Swaps in an antibody Fv against nucleoside 2-deoxyribosyltransferase

Target, nucleoside 2-deoxyribosyltransferase (residues unprefixed): MERSMILYLSGPITGVDNYQEIFRTARGRLAAMGYKVINPAEMIGVLHEGASYEDFLDIDLALLAKADVLVQLPDWEGSRGANRELGFALGTDKIVVSLDSLLGGGDDHGPAGDL

Starting Fv (heavy chain H:, light chain L:, each numbered sequentially): VH: QVKLVESGGGVVQPGRSLRLSCEASGFTFSDSQTHWVRQAPGKGLEWVAVISDERGATYYADSVKGRFTISRDNSKNTVFMQMDSLRAEDTAVYYCHRPGLLRRVGIRYWGQGTLVTVSS VL: DIQMTQSPSTLSASVGDRVTITCRASQFIGYYVAWYQQKPGKAPKLLIYKASNLVSGVPSRFSGSGSETHFTLTISSLQPDDVATYYCQENYEAPQTFGQGTKVEIK

This is the structural model for those sequences.
Amino acid sequence: MERSMILYLSGPITGVDNYQEIFRTARGRLAAMGYKVINPAEMIGVLHEGASYEDFLDIDLALLAKADVLVQLPDWEGSRGANRELGFALGTDKIVVSLDSLLGGGDDHGPAGDL
Amino acid sequence: QVKLVESGGGVVQPGRSLRLSCEASGFTFSDSQTHWVRQAPGKGLEWVAVISDERGATYYADSVKGRFTISRDNSKNTVFMQMDSLRAEDTAVYYCHRPGLLRRVGIRYWGQGTLVTVSS
Amino acid sequence: DIQMTQSPSTLSASVGDRVTITCRASQFIGYYVAWYQQKPGKAPKLLIYKASNLVSGVPSRFSGSGSETHFTLTISSLQPDDVATYYCQENYEAPQTFGQGTKVEIK
């Protein structure tokens, strides 16, 4: 995986009390490996309180459109938003990988070297 | 130079199974999606399935969901599609194809196809 | 799933004619359309990606245009080598749905 690739974090937010920390931690670990990371959880406070699910999805898909890689966070399988993002990523020929595969299967996926 | 070769096609009876292979050569395999597309004789192209990596995403067309399973072996640069409970409507030439590895450039690689015939 | 409606199904034209093939999506897909050429017994060949980008090595007489739901493939001056079936495909989401195809023939 090239260090110049732009990664997008996809995972559950609704009903997850500490989602901001989960996304922030994932971003920090990937950034330390030299990746450029879009964290959509940082955008949640940008829309007004009356914003709909579809408003957030539209923004998230626009952010994902700028990425090369969709990174699946743990427990994404039950997330409506993460599954919609997956459909878009697969349709637009993005690389789709799990966070765990990217971080720590003992693999060197980035230019940062072995773990 | 990237090359894709499909194999594993043949003639089988309804209800039987086949396993198709798509072997890639000429670049690092592990970071690319592989798609299967089929074409029934005299008909148009129909998208079938995709795999992104060994532990990553798969997605299937409704017409094959639950019957077909796509998998990959990166050590062999090969994607497999296990086709169970085959039906006459699955008769087609099956192509594998892959997008280019470089930042969504408009390069798509296609194999030459392998024929699957499901008939009594 | 997205439906791609392609027209015409068959098109017959003379060498040198301008040929236009259209494709309409059942929902918004931005510019995420590819155009393929397929000759009998051969795999499809990508001509155009992201609605208007010509693949390297494809003759400049091919062009694509459109956005959102309406897309066209144009051959500015039809040549004998262009006899083939042409498909649009949405690249907006999985499943990546194809149009039904347009067979182009020489009169």

All structures and effects on binding were computed rather than measured, with each verdict resting on how a predicted interface was rated.

1. The first mutant combined R to Y at position H:104 with Y to V at position L:32. H:R104 had only grazed A67, while L:Y32 had rested against T92. It scored below the starting design, which was kept. The mutant could not be placed reliably on the target. Losing the ring against T92 was a plausible cause, but the swaps were not separated.

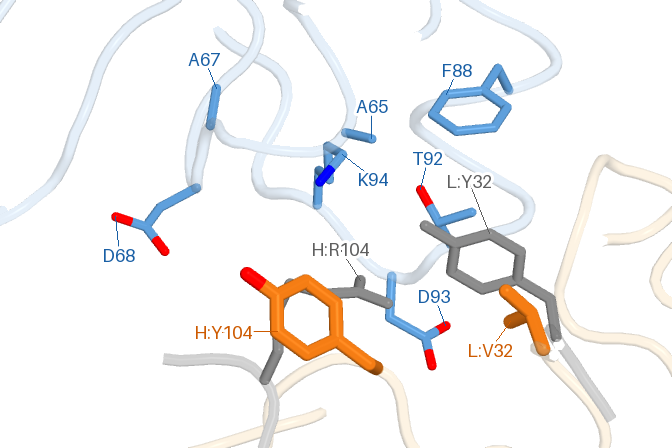
R to Y at H:104 and Y to V at L:32 are overlaid on the earlier pose, with old side chains gray, new ones orange and target residues, including A67 and T92, blue. Only one of the repeated predictions is pictured each time, with dashes for its possible hydrogen bonds; some don't hold up in repeat predictions, and the text doesn't count them.

2. G to Y at position H:56 came with R to K at position H:104. The old residues had brushed Q72 and A67, respectively. The pair was predicted to be harmless but no improvement, and was not kept. In a shifted pose, H:Y56 lay against S98 and H:K104 found no lasting partner. H:E54 gained contact with V97 and a hydrogen bond to S101, while L:Q96 lost its bond to D93, so gains and losses may have cancelled.

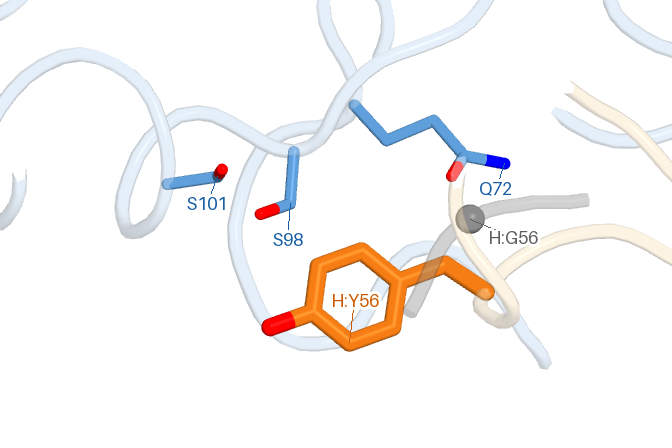
G to Y at H:56 is shown with Q72, S98 and S101.

3. The swaps were A to I at position H:57 and N to L at position L:91. H:A57 had touched L86, and L:N91 had shared a backbone hydrogen bond with T92. This mutant scored level with the starting design, which stayed. H:I57 leaned on V96, and L:L91 only skimmed G91 and T92. New contacts with G87, A89 and L90 perhaps offset the losses, which included H:V50 against L90 and the L:Q96 bond to D93.

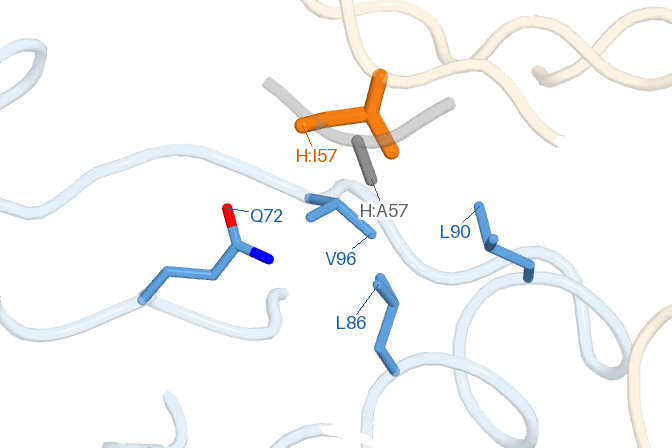
A to I at H:57 appears beside L86, L90 and V96.

4. T to N at position H:28 was paired with G to R at position L:30. Neither old residue had touched the target consistently. The mutant scored above the start and became the best design so far. H:N28 still had no partner and L:R30 just reached A65, while the H:A57 contact with L86 and the L:N91 bond to T92 dropped out. These contacts did not explain the gain.

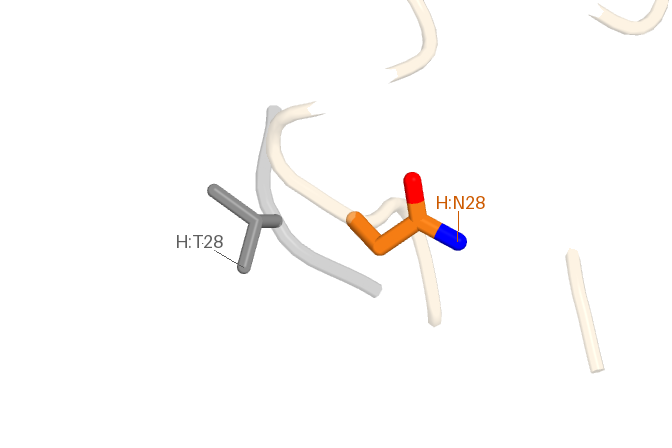
T to N at H:28 is shown with no target residue near enough to draw.

5. Next came E to N at position H:54 and L to P at position H:102, where the old side chains had sat against V97 and M5, respectively. Together they were predicted to be helpful, and both were carried forward. H:N54 held no steady contact, whereas H:P102 settled against D68 and I95. Proline may have stiffened CDR-H3 in a suitable shape, though its share of the gain was not isolated.

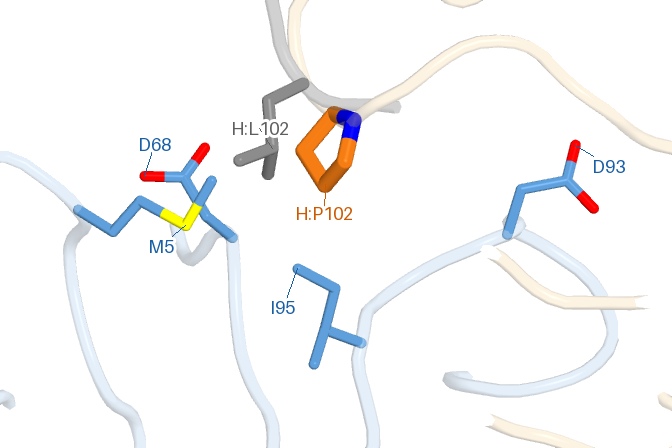
L to P at H:102 is drawn with M5, D68 and I95.

6. This mutant carried D to E at position H:31 and R to S at position H:103. H:D31 had grazed I95, and H:R103 had lain against D68 in a salt bridge. It scored below the best design so far and was dropped. H:E31 still only grazed I95, and H:S103 had no stable contact. The likely cost was the salt bridge, which a short, neutral serine could not supply.

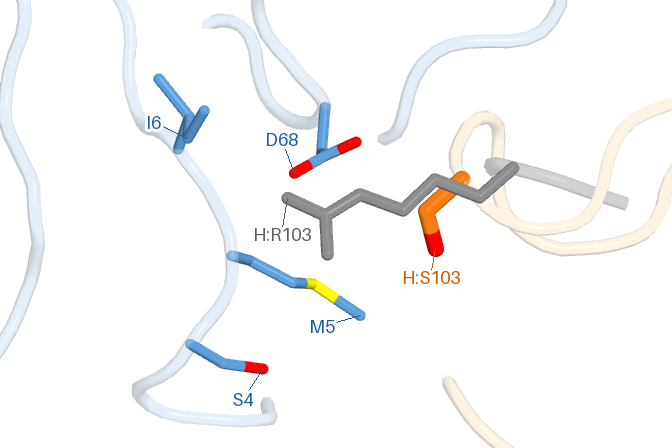
R to S at H:103 is shown near S4, M5 and D68.

7. S to V at position H:52 accompanied Y to S at position L:92. H:S52 had lightly touched L90 and V96, and L:Y92 had packed against F88. The combination was predicted to be very harmful and was discarded. No trustworthy pose emerged. Serine may have left the F88 ring uncovered, or the branched valine may have crowded CDR-H2 against the target.

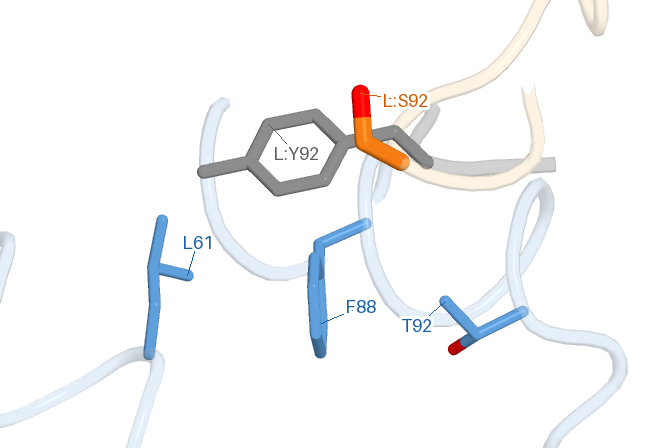
Y to S at L:92 is overlaid on the earlier pose beside L61, F88 and T92.

8. D to E at position H:31 was tried again, now with V to T at position H:50. H:D31 had brushed I95, and H:V50 had rested on L90. The mutant scored about even with the best design so far and was not adopted. H:E31 skimmed M1 and I95, and H:T50 scarcely met L90. Elsewhere, H:Y59 reached L86 and L:A94 reached L90, while H:Q33 lost its bond to the A89 backbone. Tolerance of glutamate here suggested that losing H:R103 had caused the drop in mutant 6.

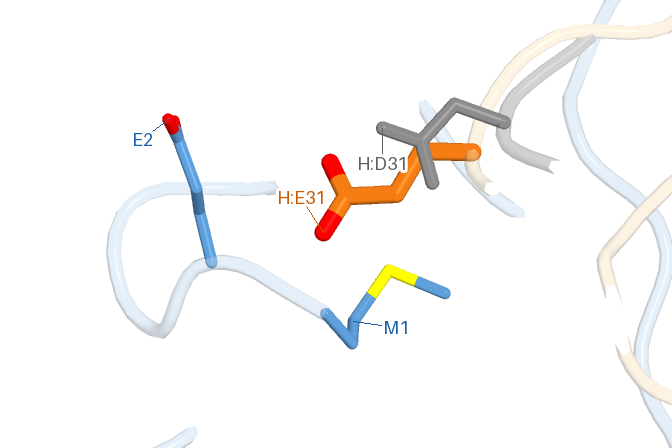
D to E at H:31 appears with M1 and E2.

9. Both swaps lay in CDR-L3: Y to T at position L:92 and Q to M at position L:96. L:Y92 had leaned on F88, while L:Q96 had sat against G91 and hydrogen-bonded to its backbone and to D93. The mutant scored far below the best design so far and was set aside. Its placement was uncertain. Threonine lacked the ring and methionine the hydrogen-bonding amide, and either loss could have been responsible.

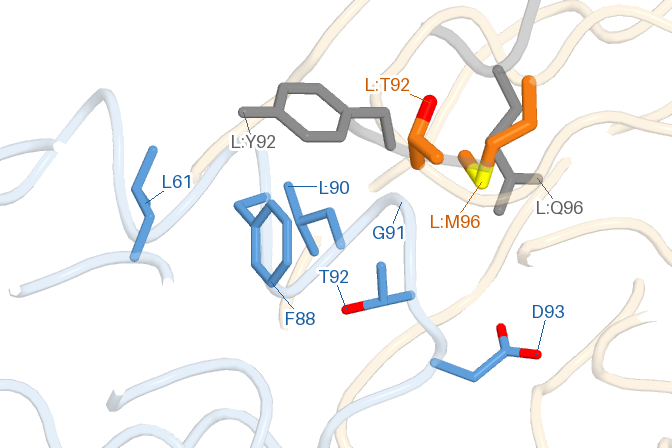
Y to T at L:92 and Q to M at L:96 are shown with F88, G91 and D93.

10. In CDR-H1, D to L at position H:31 joined Q to N at position H:33. H:D31 had just reached I95. H:Q33 had hydrogen-bonded to the backbones of A89 and K94 and touched L90 and D93. Predicted to be very helpful, both swaps entered the best design so far. H:L31 packed against I95, and H:N33 kept only the K94 bond. D93 gained a hydrogen bond from H:H35 and lost its salt bridge with H:R108. Leucine probably suited the nonpolar I95 better than aspartate, and the shorter amide may have fitted more easily beside D93.

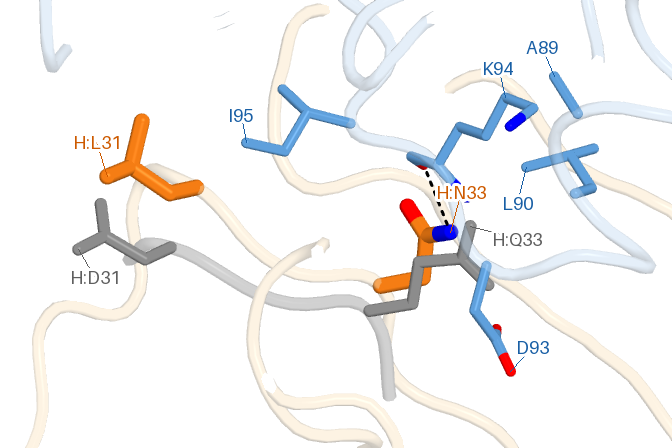
Q to N at H:33 and D to L at H:31 are drawn with D93, K94 and I95.

11. D to N at position H:53 was combined with P to L at position H:99. H:D53 had lacked a regular partner, and H:P99 had rested against D93. The result scored far below the best design so far and was rejected. H:N53 bonded to the V96 backbone and H:L99 still touched D93. H:R103 met M5 and H:R108 regained its salt bridge, but H:P102 left D68 and L:Q96 lost its bond to D93. Removing proline may have reshaped CDR-H3.

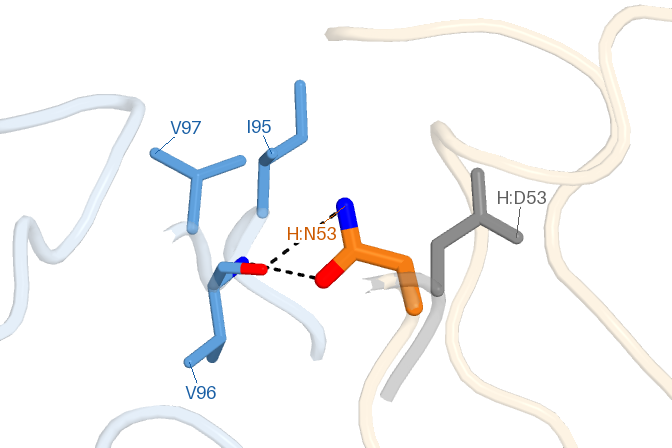
D to N at H:53 is shown beside I95, V96 and V97.

12. N to Q at position H:33 went with P to L at position H:99. H:N33 had bonded to the K94 backbone, and H:P99 had touched D93. This pair was predicted to be strongly harmful and was not kept. H:Q33 recovered its earlier contacts and H:L99 stayed on D93, but the pose moved, parting H:A57 from L86 and H:P102 from D68 and breaking the L:N91 bond to T92. Extra bulk around D93 may have displaced the Fv.

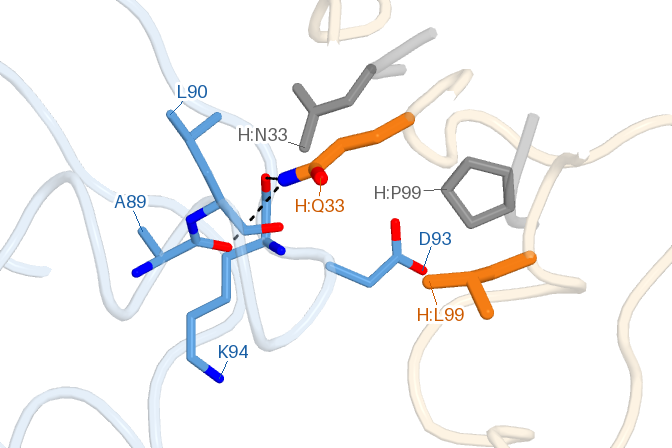
N to Q at H:33 and P to L at H:99 appear with A89, L90, D93 and K94.

13. N to Q at position H:33 was then paired with D to N at position H:53. H:N33 had held the K94 backbone, while H:D53 had made no persistent contact. The mutant scored far below the best design so far, which stood. There was no dependable pose to interpret. Since every pairing in mutants 11 to 13 fared badly, no single swap accounted for all of them.

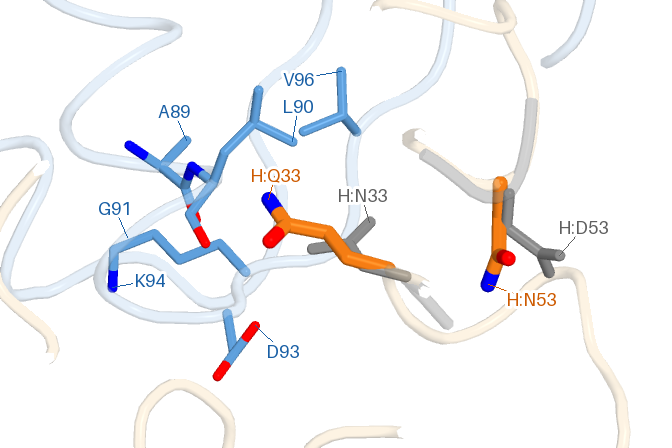
N to Q at H:33 and D to N at H:53 are overlaid on the earlier pose near L90, K94 and V96.

14. The swaps were N to Q at position H:33 and G to D at position H:56. H:N33 had bonded to the K94 backbone, and H:G56 had had no steady partner. They were predicted to be very harmful and were dropped. H:Q33 resumed its former contacts, and H:D56 brushed Q72, W76 and S98. D93 traded its H:H35 hydrogen bond for the H:R108 salt bridge, reversing the change in mutant 10. This pointed toward glutamine as a liability, although it was never restored alone.

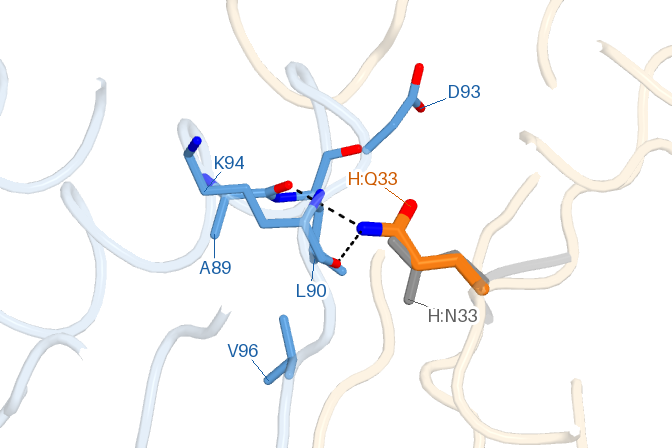
N to Q at H:33 is drawn with A89, L90, D93 and K94.

15. Y to L at position L:32 came with Y to V at position L:92. Both tyrosines had lain against F88, and L:Y32 also against T92. The mutant scored far below the best design so far and was discarded. L:V92 still met F88, but L:L32 only grazed T92. The pose shifted, and the bonds from H:N33 to K94 and L:N91 to T92 disappeared. Smaller aliphatic side chains apparently could not replace the pair of rings.

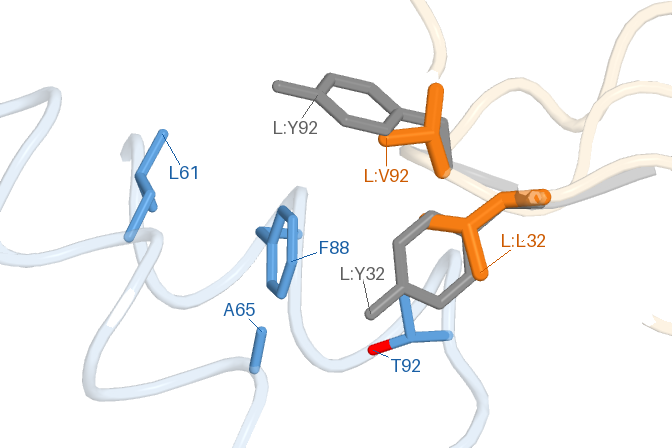
Y to V at L:92 and Y to L at L:32 are shown with F88 and T92.

Mutant 10, which also carried the swaps of mutants 4 and 5, was the best overall. It scored far above the start, and its interface was predicted with moderate confidence.

Final Fv: VH: QVKLVESGGGVVQPGRSLRLSCEASGFNFSLSNTHWVRQAPGKGLEWVAVISDNRGATYYADSVKGRFTISRDNSKNTVFMQMDSLRAEDTAVYYCHRPGLPRRVGIRYWGQGTLVTVSS VL: DIQMTQSPSTLSASVGDRVTITCRASQFIRYYVAWYQQKPGKAPKLLIYKASNLVSGVPSRFSGSGSETHFTLTISSLQPDDVATYYCQENYEAPQTFGQGTKVEIK

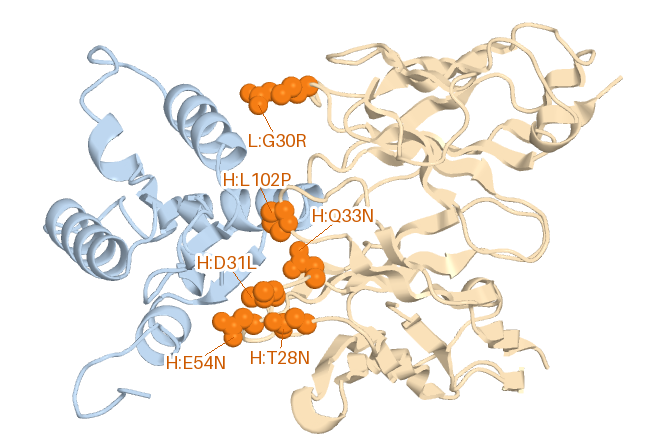
The final complex shows the target in pale blue and the binder in pale orange, with side chains that differ from the start as orange spheres.

The predictions favored a binder that covered the target from L86 to V97 with nonpolar contacts and well-placed hydrogen bonds. That meant aromatic rings at L:32 and L:92 against F88, a hydrophobic side chain at H:31 against I95, and H:V50 and H:Y59 against L90. Around G91, D93 and K94, they favored a short amide at H:33, hydrogen bonds from H:H35 and L:Q96, and a compact proline at H:99. At D68, the preferred partners were proline at H:102 and a long, positive side chain at H:103. H:N28, H:N54 and L:R30 were retained without a clear structural reason.

The changes to avoid were shrinking the light-chain tyrosines, removing the H:103 charge or the L:96 amide, and adding bulk at H:33 or H:99. Valine at H:52 and asparagine at H:53 also remained suspect. More contacts did not reliably mean better predicted binding, and because all swaps came in pairs, each single-position preference remained an inference.